# Changing side chains on a minibinder for acyloxyacyl hydrolase

The target, acyloxyacyl hydrolase from Phycisphaerales: MPYSRTLLISLCLLAASMPAAAQGDAERVSLFSEISFDNEPETAKQASAEPYGSKDTRFYMLGTTLAPDFTGNVDASIHGQYTYFLIDDFEVGVEAAFWGFFQENNTVGLSSSLVMRYHFYQARRWSAFAELGIGVLIATDNVPDDGTNFNLMPRAGAGITYQLFEDRNTRLITGLRWHHISNARLAGEERNPARDAPGLYVGLLYEF

The starting binder, 76 residues long: DEELEELIEEFVKEAEKAEENGDVEELVKAFMKTFGEIARKAAEDDDDEDEFLDAMFRLQILFMIFVFRYLKQKSQ

Computed backbone of the complex, before any changes:
């Protein structure tokens, strides 16, 4: 059960950081002014992109995740997300992912997740965020090996984005998350074996 | 756990009010408040971590249902 405490501590740290960022409206207005492209060459005349994190903007992500556990198993994915900024700096979205599970019985699976990110810090070319998510996983065999082939996939983590090009809203995103897979005894199972691992992900964000 | 259930019920009431007002910022604030309260209780005393995980899952699903309703209403 020590992995559940780590998840709870991570959730508490995320919760503790959110109210402070919400209180920084005056500072955020100043930061928006600084991350505006006032110093960009005037020849970059695309239809005006709003500053990153602006309400009502939409992004897709293509990325990959690697999550080694402490016992020699590795879970890896390729994933795509669509996200939407509901309010400035807070986005929600959906993810689909294809997984390889390198464990005793190597297994593949598909997941679908709801995701949300709050960018508690914005600078000219980068941001820092906390994220939460919840998903379902269907796999060709059990994950973990002593578990089941249909599971829930909660997540909690933090990361950064970085604007790769001065005249585009293409961004690098990378983060660390607590990667968790368990059946939560949804079908009345007597046992709930779980996968717990730190996960590292990297991807590209593209406004559309 | 009655305390966790009460927190989720309070969230639903606040989310319904936000929906009536068309105020997505109020919805997000209600979510963050309830999430923080559940996380705090989990940090204080946690002999049954499955209950906290269940509450967090339910809260996230409920939040996304209200978000979807907001987006659907906004597109009409």
């Amino acid at each position: 059960m020590p992995y559940s405490r780590t998840l709870l501590i991570s959730l508490c740290l995320l919760a503790a950081s959110m109210p402070a960022a919400a209180q920084g409206d005056a500072e955020r207005v100043s930061l928006f002014s600084e991350i505006s492209f006032d110093n960009e060459p005037e020849t970059a005349k695309q239809a005006s992109a709003e500053p990153y994190g602006s309400k009502d903007t939409r992004f897709y992500m293509l990325g990959t995740t690697l999550a080694p556990d402490f016992t020699g198993n590795v879970d890896a994915s390729i994933h795509g997300q669509y996200t939407y900024f509901l309010i400035d700096d807070f986005e929600v979205g959906v993810e689909a992912a294809f997984w390889g599970f390198f464990q005793e019985n190597n297994t593949v699976g598909l997941s679908s997740s709801l995701v949300m990110r709050y960018h508690f810090y914005q600078a000219r070319r980068w941001s820092a965020f906390a994220e939460l998510g919840i998903g379902v996983l269907i796999a060709t065999d059990n994950v973990p090996d002593d578990g089941t082939n249909f599971n829930l996939m909660p997540r909690a983590g933090a990361g950064i984005t970085y604007q790769l090009f001065e005249d585009r809203n293409t961004r690098l995103i990378t983060g660390l998350r607590w990667h968790h897979i368990s059946n939560a005894r949804l079908a009345g199972e007597e046992r709930n074996p779980a996968r717990d691992a730190p996960g590292l992900y990297v991807g590209l964000l593209y406004e559309f | 756990d009655e305390e966790l259930e009460e927190l989720i019920e309070e969230f639903v009431k606040e989310a319904e009010k936000a929906e009536e007002n068309g105020d997505v910022e109020e919805l997000v604030k209600a979510f963050m408040k309830t999430f923080g309260e559940i996380a705090r209780k989990a940090a204080e005393d946690d002999d049954d971590e499955d209950e906290f995980l269940d509450a967090m899952f339910r809260l996230q699903i409920l939040f996304m249902i209200f978000v979807f309703r907001y987006l659907k209403q906004k597109s009409q």

The binder's second and third helices lie against a largely hydrophobic surface on the target's strands, including Tyr84, Leu86, Ile87, Phe90, Val92, Leu114, Met116, Leu132 and Ile134, with charged Asp56 nearby. All structures and binding effects here are computed, not observed.

Each variant is built on the running best and compared with it. Changed residues always belong to the binder, and the residues they touch belong to the target.

## Lysine 74 to histidine

Lys74, on helix 3, forms a salt bridge with Asp56 and a hydrogen bond to Tyr84. Is histidine predicted to improve or spoil binding?

It tends to spoil it, and no reliable pose emerges. Shorter and mostly uncharged, histidine is probably a poor partner for Asp56.

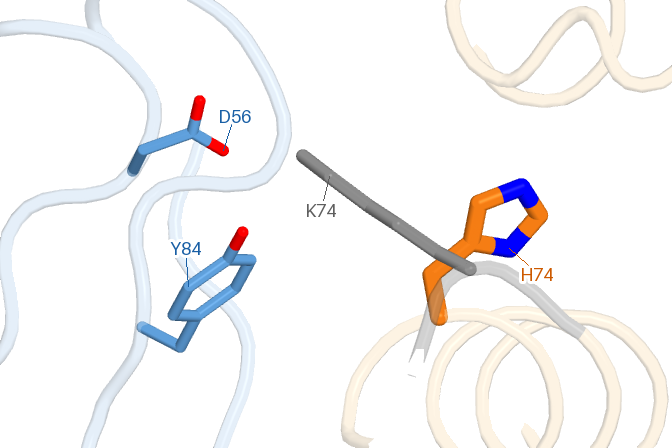
Lysine 74 to histidine near Asp56 and Tyr84, with the old side chain gray, the new one orange and target residues blue. Here and below, any dashes link polar atoms that lie close in one sampled model; the text counts only contacts that most of the models share.

## Valine 28 to leucine

Val28, on helix 2, rests against Ile87 and Phe90. Does leucine damage the modelled interface?

Yes, binding likely suffers. Leucine keeps both partners, but the binder shifts. It gains contacts with the target's Arg185, Asn192 and Pro154, while binder Phe63 leaves Phe90 and binder Lys74 loses its hydrogen bond. The larger side chain may not fit the original arrangement.

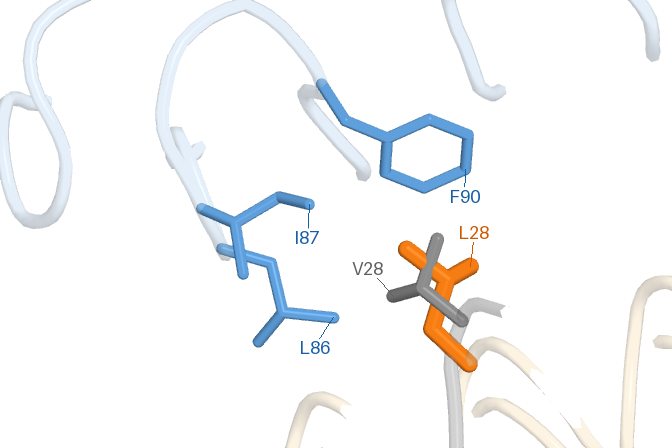
Valine 28 to leucine, near Leu86, Ile87 and Phe90.

## Phenylalanine 35 to tyrosine

Phe35, on helix 2, touches Ala15 and Leu132. What affinity change is expected with tyrosine?

None to speak of. The ring keeps Leu132 and loses Ala15, suggesting that the latter contact matters little. Phenylalanine stays.

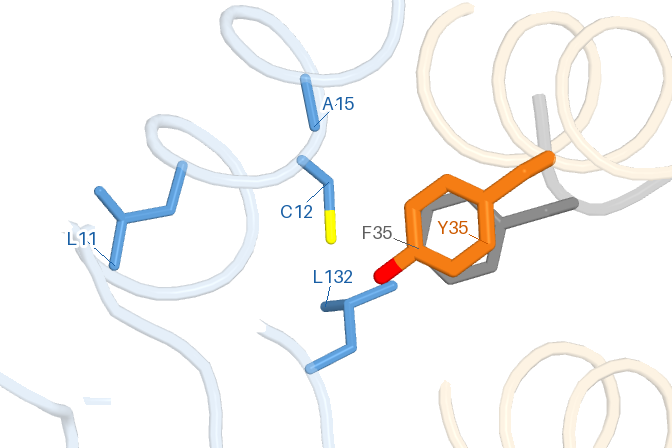
Phenylalanine 35 to tyrosine, near Ala15 and Leu132.

## Valine 67 and tyrosine 70 to methionine

Both helix 3 residues lean on Leu86. True or false: two methionines here would outperform the running best in predicted binding.

False, they would fall far short, with no dependable pose. Flexible chains may cradle Leu86 less well than a branch and a ring, though either change could be responsible.

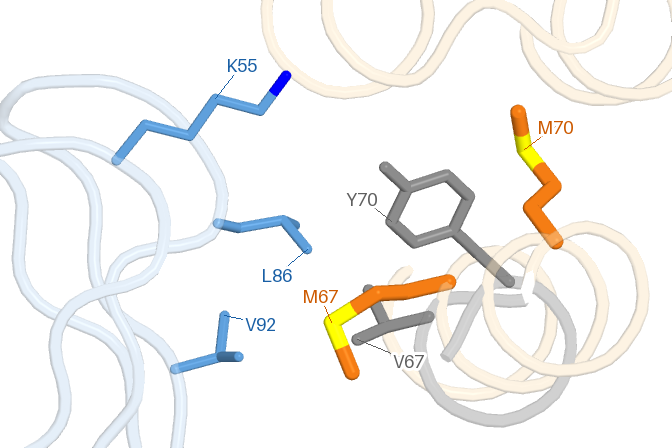
Valine 67 and tyrosine 70 to methionine, near Lys55, Leu86 and Val92.

## Phenylalanine 35 to methionine, leucine 71 to tyrosine

Phe35 contacts Ala15 and Leu132, while Leu71, on helix 3, meets Tyr84. Does this pair tend to help or hurt computed binding?

It tends to hurt. Met35 adds Ala16, and Tyr71 adds Leu86 and a hydrogen bond to Tyr84. However, the binder moves and its Lys74 loses its own bond to Tyr84, a cost that may outweigh the gains.

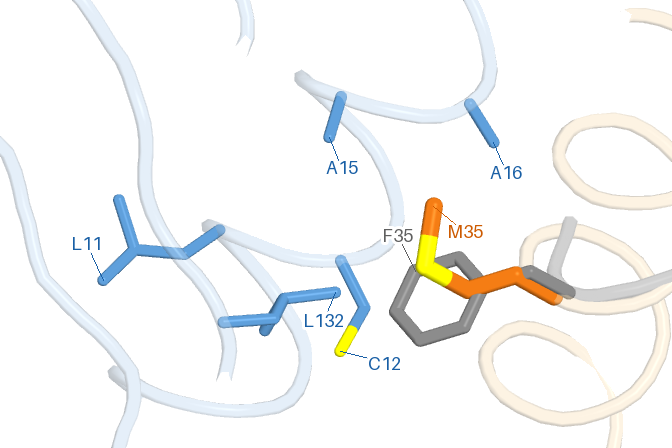
Phenylalanine 35 to methionine, near Ala15, Ala16 and Leu132.

## Valine 28 to histidine, alanine 43 to leucine

Val28 sits on Ile87 and Phe90; Ala43, also on helix 2, has no lasting contact. Would these changes harm the interface?

Yes, predicted binding weakens. His28 keeps both partners and Leu43 reaches Ile9 and Leu13, but the pose moves. As with leucine earlier, extra bulk at 28 may be the trouble, though this pair cannot prove it.

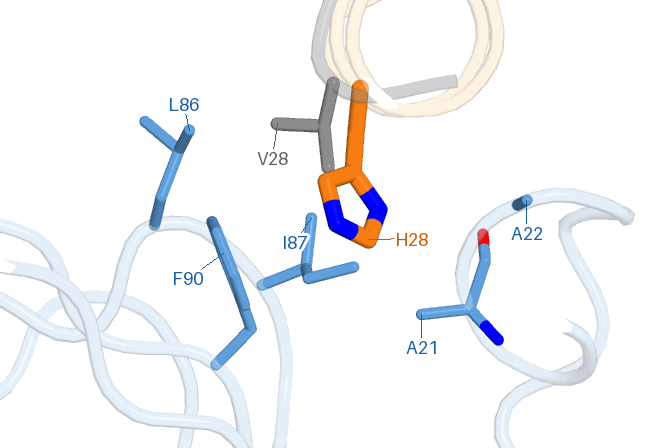
Valine 28 to histidine, near Leu86, Ile87 and Phe90.

## Valine 24 to threonine, glutamate 49 to alanine

Val24, on helix 2, touches Leu86; Glu49, on helix 3, only grazes Ser4 and Arg5. What is the expected effect on affinity?

An increase, making this the running best. Thr24 keeps Leu86, and Ala49 has no persistent partner. The contacts do not explain the gain or show which change supplies it.

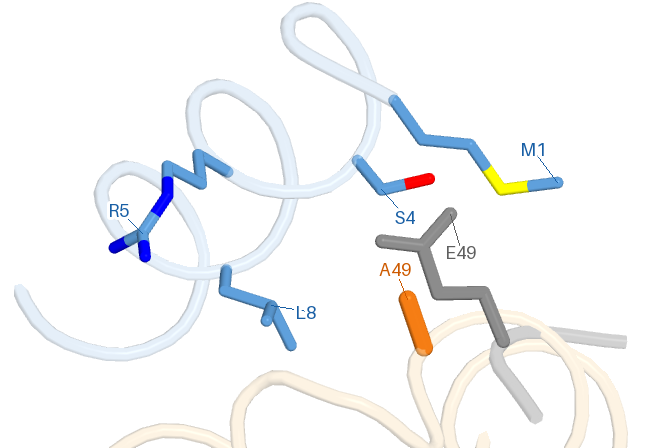
Glutamate 49 to alanine, near Ser4 and Arg5.

## Alanine 49 to isoleucine

Ala49 makes no regular contact. True or false: isoleucine would bind better in the model.

False, it would underperform. Ile49 lies against Arg5 and the binder repositions. Some contacts form, but binder Met32, Phe57 and Met64 lose Tyr118, Pro154 and Met116, respectively. Here, a peripheral foothold seems to cost packing on the strands.

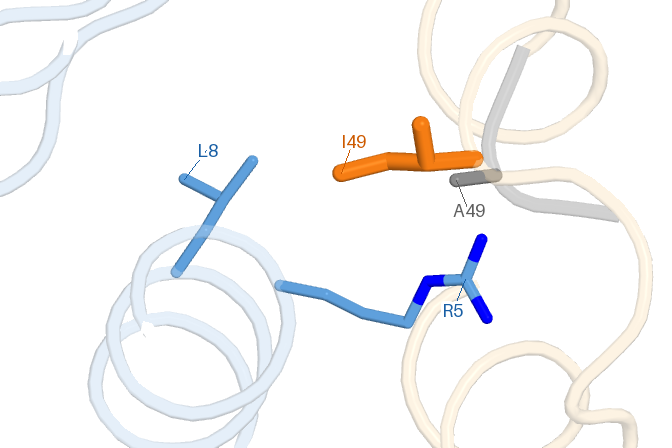
Alanine 49 to isoleucine near Arg5 and Leu8, with the old binder laid onto the new pose.

## Methionine 64 to proline, tyrosine 70 to lysine

Met64, on helix 3, contacts Val92, Leu114 and Met116, and Tyr70 touches Leu86. Should this pair improve or spoil binding?

It is predicted to spoil it badly, leaving no credible pose. Proline tends to break helices, and lysine puts a charge beside greasy Leu86; either could account for the loss.

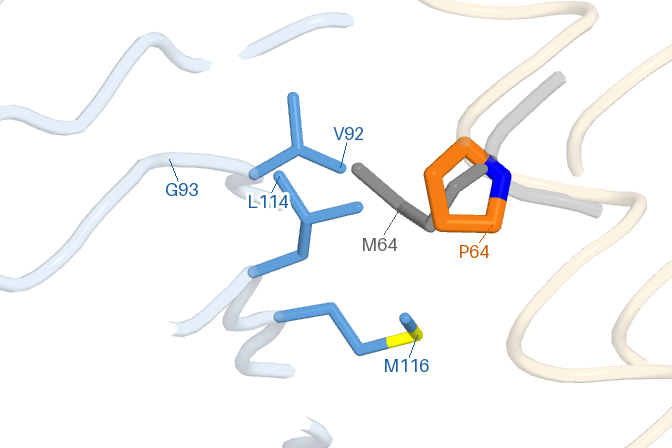
Methionine 64 to proline, near Val92, Leu114 and Met116.

## Methionine 64 to phenylalanine

Met64 nestles among Val92, Leu114 and Met116. Does phenylalanine damage this interface?

No, predicted binding benefits greatly, and this becomes the running best. Phe64 keeps all three partners and adds Val115. Elsewhere, binder Gln60 gains Ile134, while binder Phe57 and Phe68 lose Pro154 and Leu114. A broad, rigid ring probably fills this hydrophobic patch better than a flexible chain.

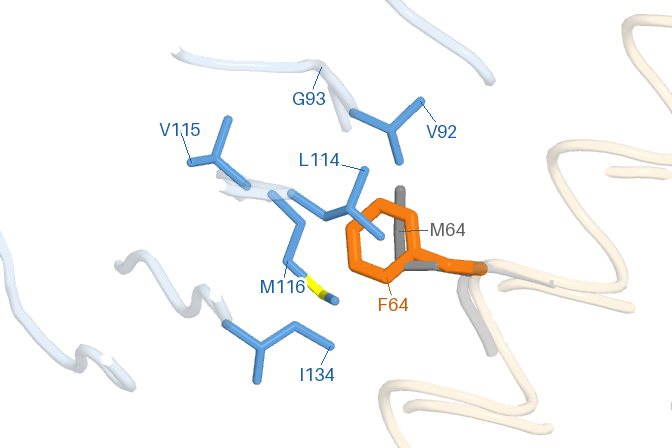
Methionine 64 to phenylalanine, near Val92, Leu114, Val115 and Met116.

## Alanine 49 to isoleucine, isoleucine 61 to tryptophan

Ala49 has no steady partner, and Ile61, on helix 3, just brushes Ile134. What affinity change is expected?

Hardly any, so neither is kept. Trp61 lies against Leu114 and Ile134, while Ile49 only skims Arg5. Tryptophan might offset a cost from isoleucine, or both might be harmless now that Phe64 is present.

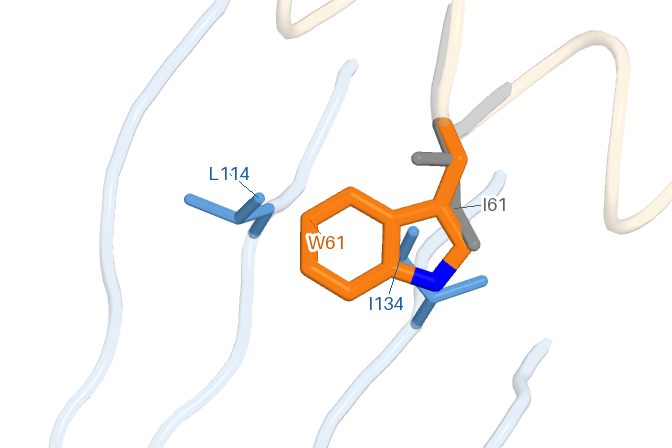
Isoleucine 61 to tryptophan, near Leu114 and Ile134.

## Glutamine 60 to tryptophan, lysine 74 to methionine

Gln60, on helix 3, touches Leu132 and Ile134, while Lys74 bonds with Asp56 and Tyr84. True or false: this variant would beat the running best.

False, its predicted binding is far weaker. Trp60 adds Leu114, Met116 and Gly133, but the pose shifts and binder Phe31 leaves Leu132. Met74 loses both polar bonds. That fits the earlier histidine result, although crowding by tryptophan may contribute too.

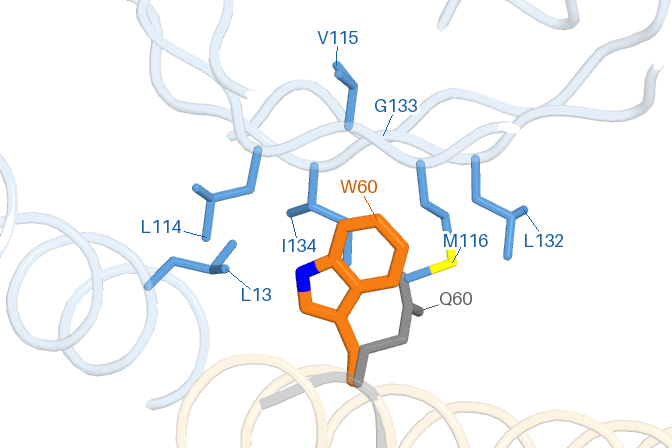
Glutamine 60 to tryptophan near Leu114, Met116, Leu132 and Ile134, with the old binder laid onto the new pose.

## Phenylalanines 31 and 64 to methionine

Phe31, on helix 2, contacts Met116 and Leu132; Phe64 covers Val92, Leu114, Val115 and Met116. Are methionines predicted to improve or spoil binding?

They spoil it severely, and no convincing pose appears. Undoing the gain at 64 probably explains part of this, so the cost at 31 is uncertain.

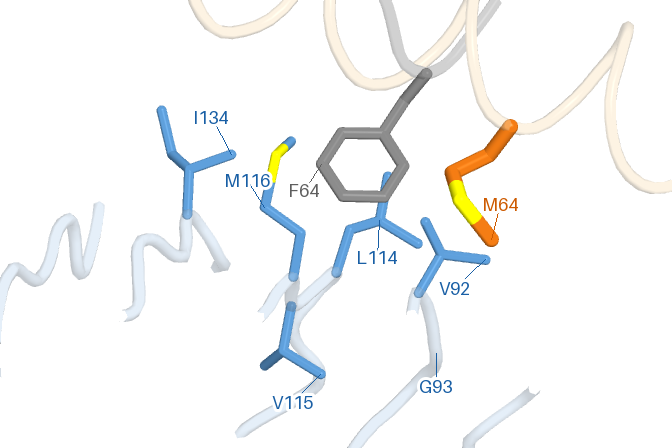
Phenylalanine 64 to methionine, near Val92, Leu114, Val115 and Met116.

## Threonine 24 to alanine, phenylalanine 57 to aspartate

Thr24 touches Leu86, and Phe57, on helix 3, touches Ile134. Do these changes damage the modelled interface?

No, they likely benefit binding, and both enter the running best. Ala24 and Asp57 keep the same partners in a shifted pose. Smaller side chains may let the helices settle better, but neither change can be credited alone.

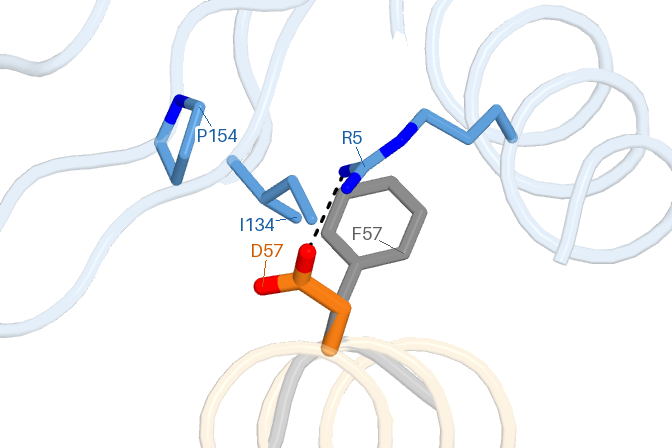
Phenylalanine 57 to aspartate near Arg5, Ile134 and Pro154, with the old binder laid onto the new pose.

## Arginine 58 to leucine

Arg58, on helix 3, has no sustained contact. What is the expected affinity change with leucine?

Essentially none. Leucine also stays clear of the target, which probably explains the tie. Arginine remains.

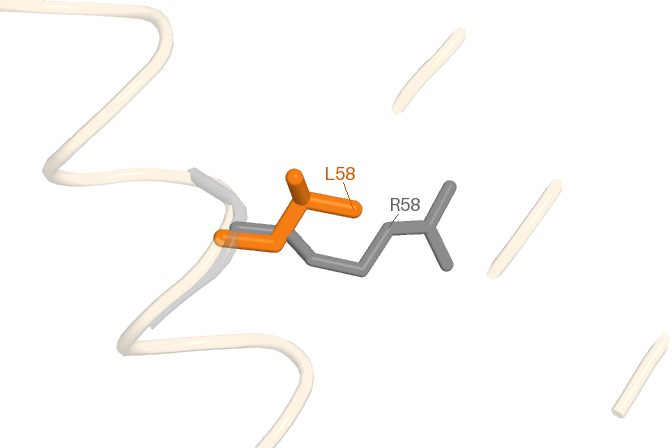
Arginine 58 to leucine, with the old binder laid onto the new pose and no target residue close enough to draw.

## Alanine 43 to glutamate, glutamine 73 to lysine

Neither Ala43 nor Gln73, on helix 3, steadily touches the target. True or false: this variant would outperform the running best.

False, the two are predicted to tie, and neither change is kept. Glu43 reaches Leu13, apparently to little effect, and Lys73 finds no partner.

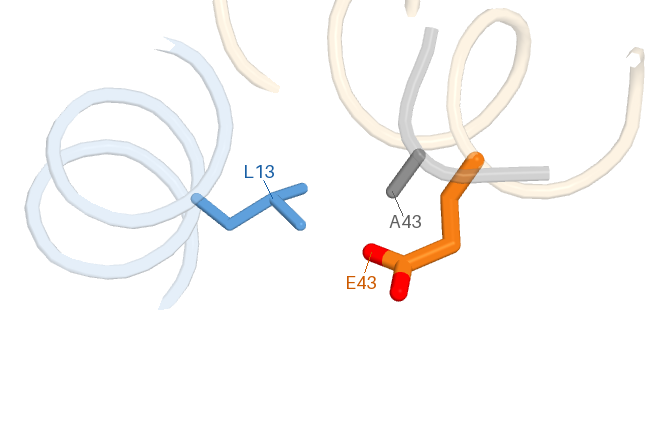
Alanine 43 to glutamate near Leu13, with the old binder laid onto the new pose.

## Alanine 39 to valine, alanine 43 to glutamate

Both helix 2 alanines lack stable contacts. Does this pair improve or spoil predicted binding?

It seems to do neither. Neither replacement engages the target consistently, and the alanines stay.

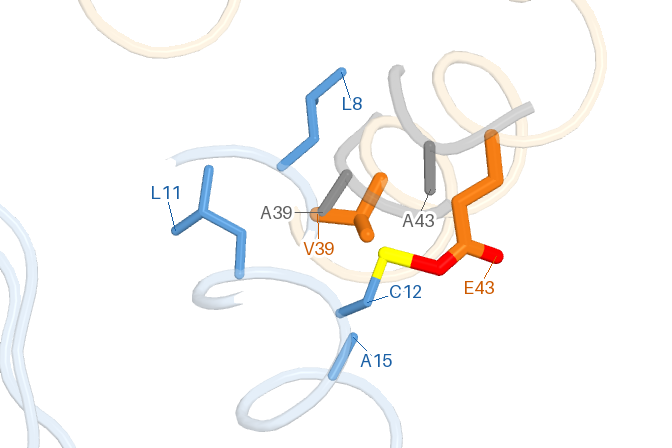
Alanine 39 to valine and alanine 43 to glutamate near Leu8, Leu11, Cys12 and Ala15, with the old binder laid onto the new pose.

## Alanine 43 to glutamate

Ala43 has no regular partner. Does glutamate alone damage the interface?

No, predicted binding holds. Glu43 makes no lasting contact, suggesting that this position lies outside the working interface. The running best is unchanged.

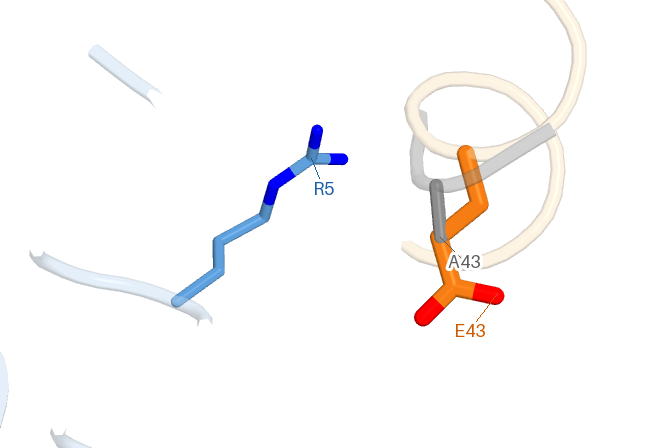
Alanine 43 to glutamate, near Arg5.

## What this target wants from a binder

The overall best design is: DEELEELIEEFVKEAEKAEENGDAEELVKAFMKTFGEIARKAAEDDDDADEFLDAMDRLQILFFIFVFRYLKQKSQ

It differs from the start at Ala24, Ala49, Asp57 and Phe64. Its modelled interface is confident, and its predicted binding is far better.

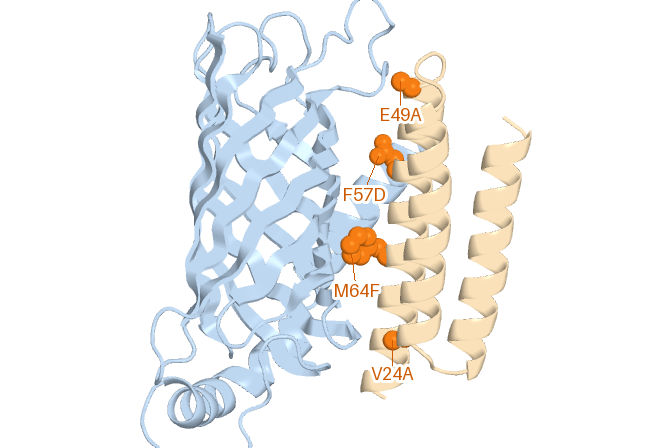
The final complex, with the target pale blue, the binder pale orange and side chains that differ from the start as orange spheres.

The predictions favor a hydrophobic core with polar anchors. The clearest preference is for phenylalanine at binder position 64, over the target's Val92, Leu114, Val115 and Met116. Binder Phe31 and Phe63 also cover Met116, and either phenylalanine or tyrosine at 35 serves Leu132. Compact Val28 suits Ile87 and Phe90, while Val67 and Tyr70 meet Leu86 and Leu71 meets Tyr84.

Binder position 74 appears to need lysine's reach and charge for Asp56 and Tyr84. The final model also pairs binder Asp54 with the target's Arg185, a salt bridge that no variant tests. Small residues at 24, 49 and 57 are favored, though each arrives alongside another change. The neutral changes at 39, 43, 58 and 73 suggest some freedom there.

The predictions argue against enlarging position 28, removing the charge at 74, putting proline within helix 3, or replacing core rings wholesale with flexible chains. They also warn against chasing extra contacts that displace the binder from its hold on the target's strands.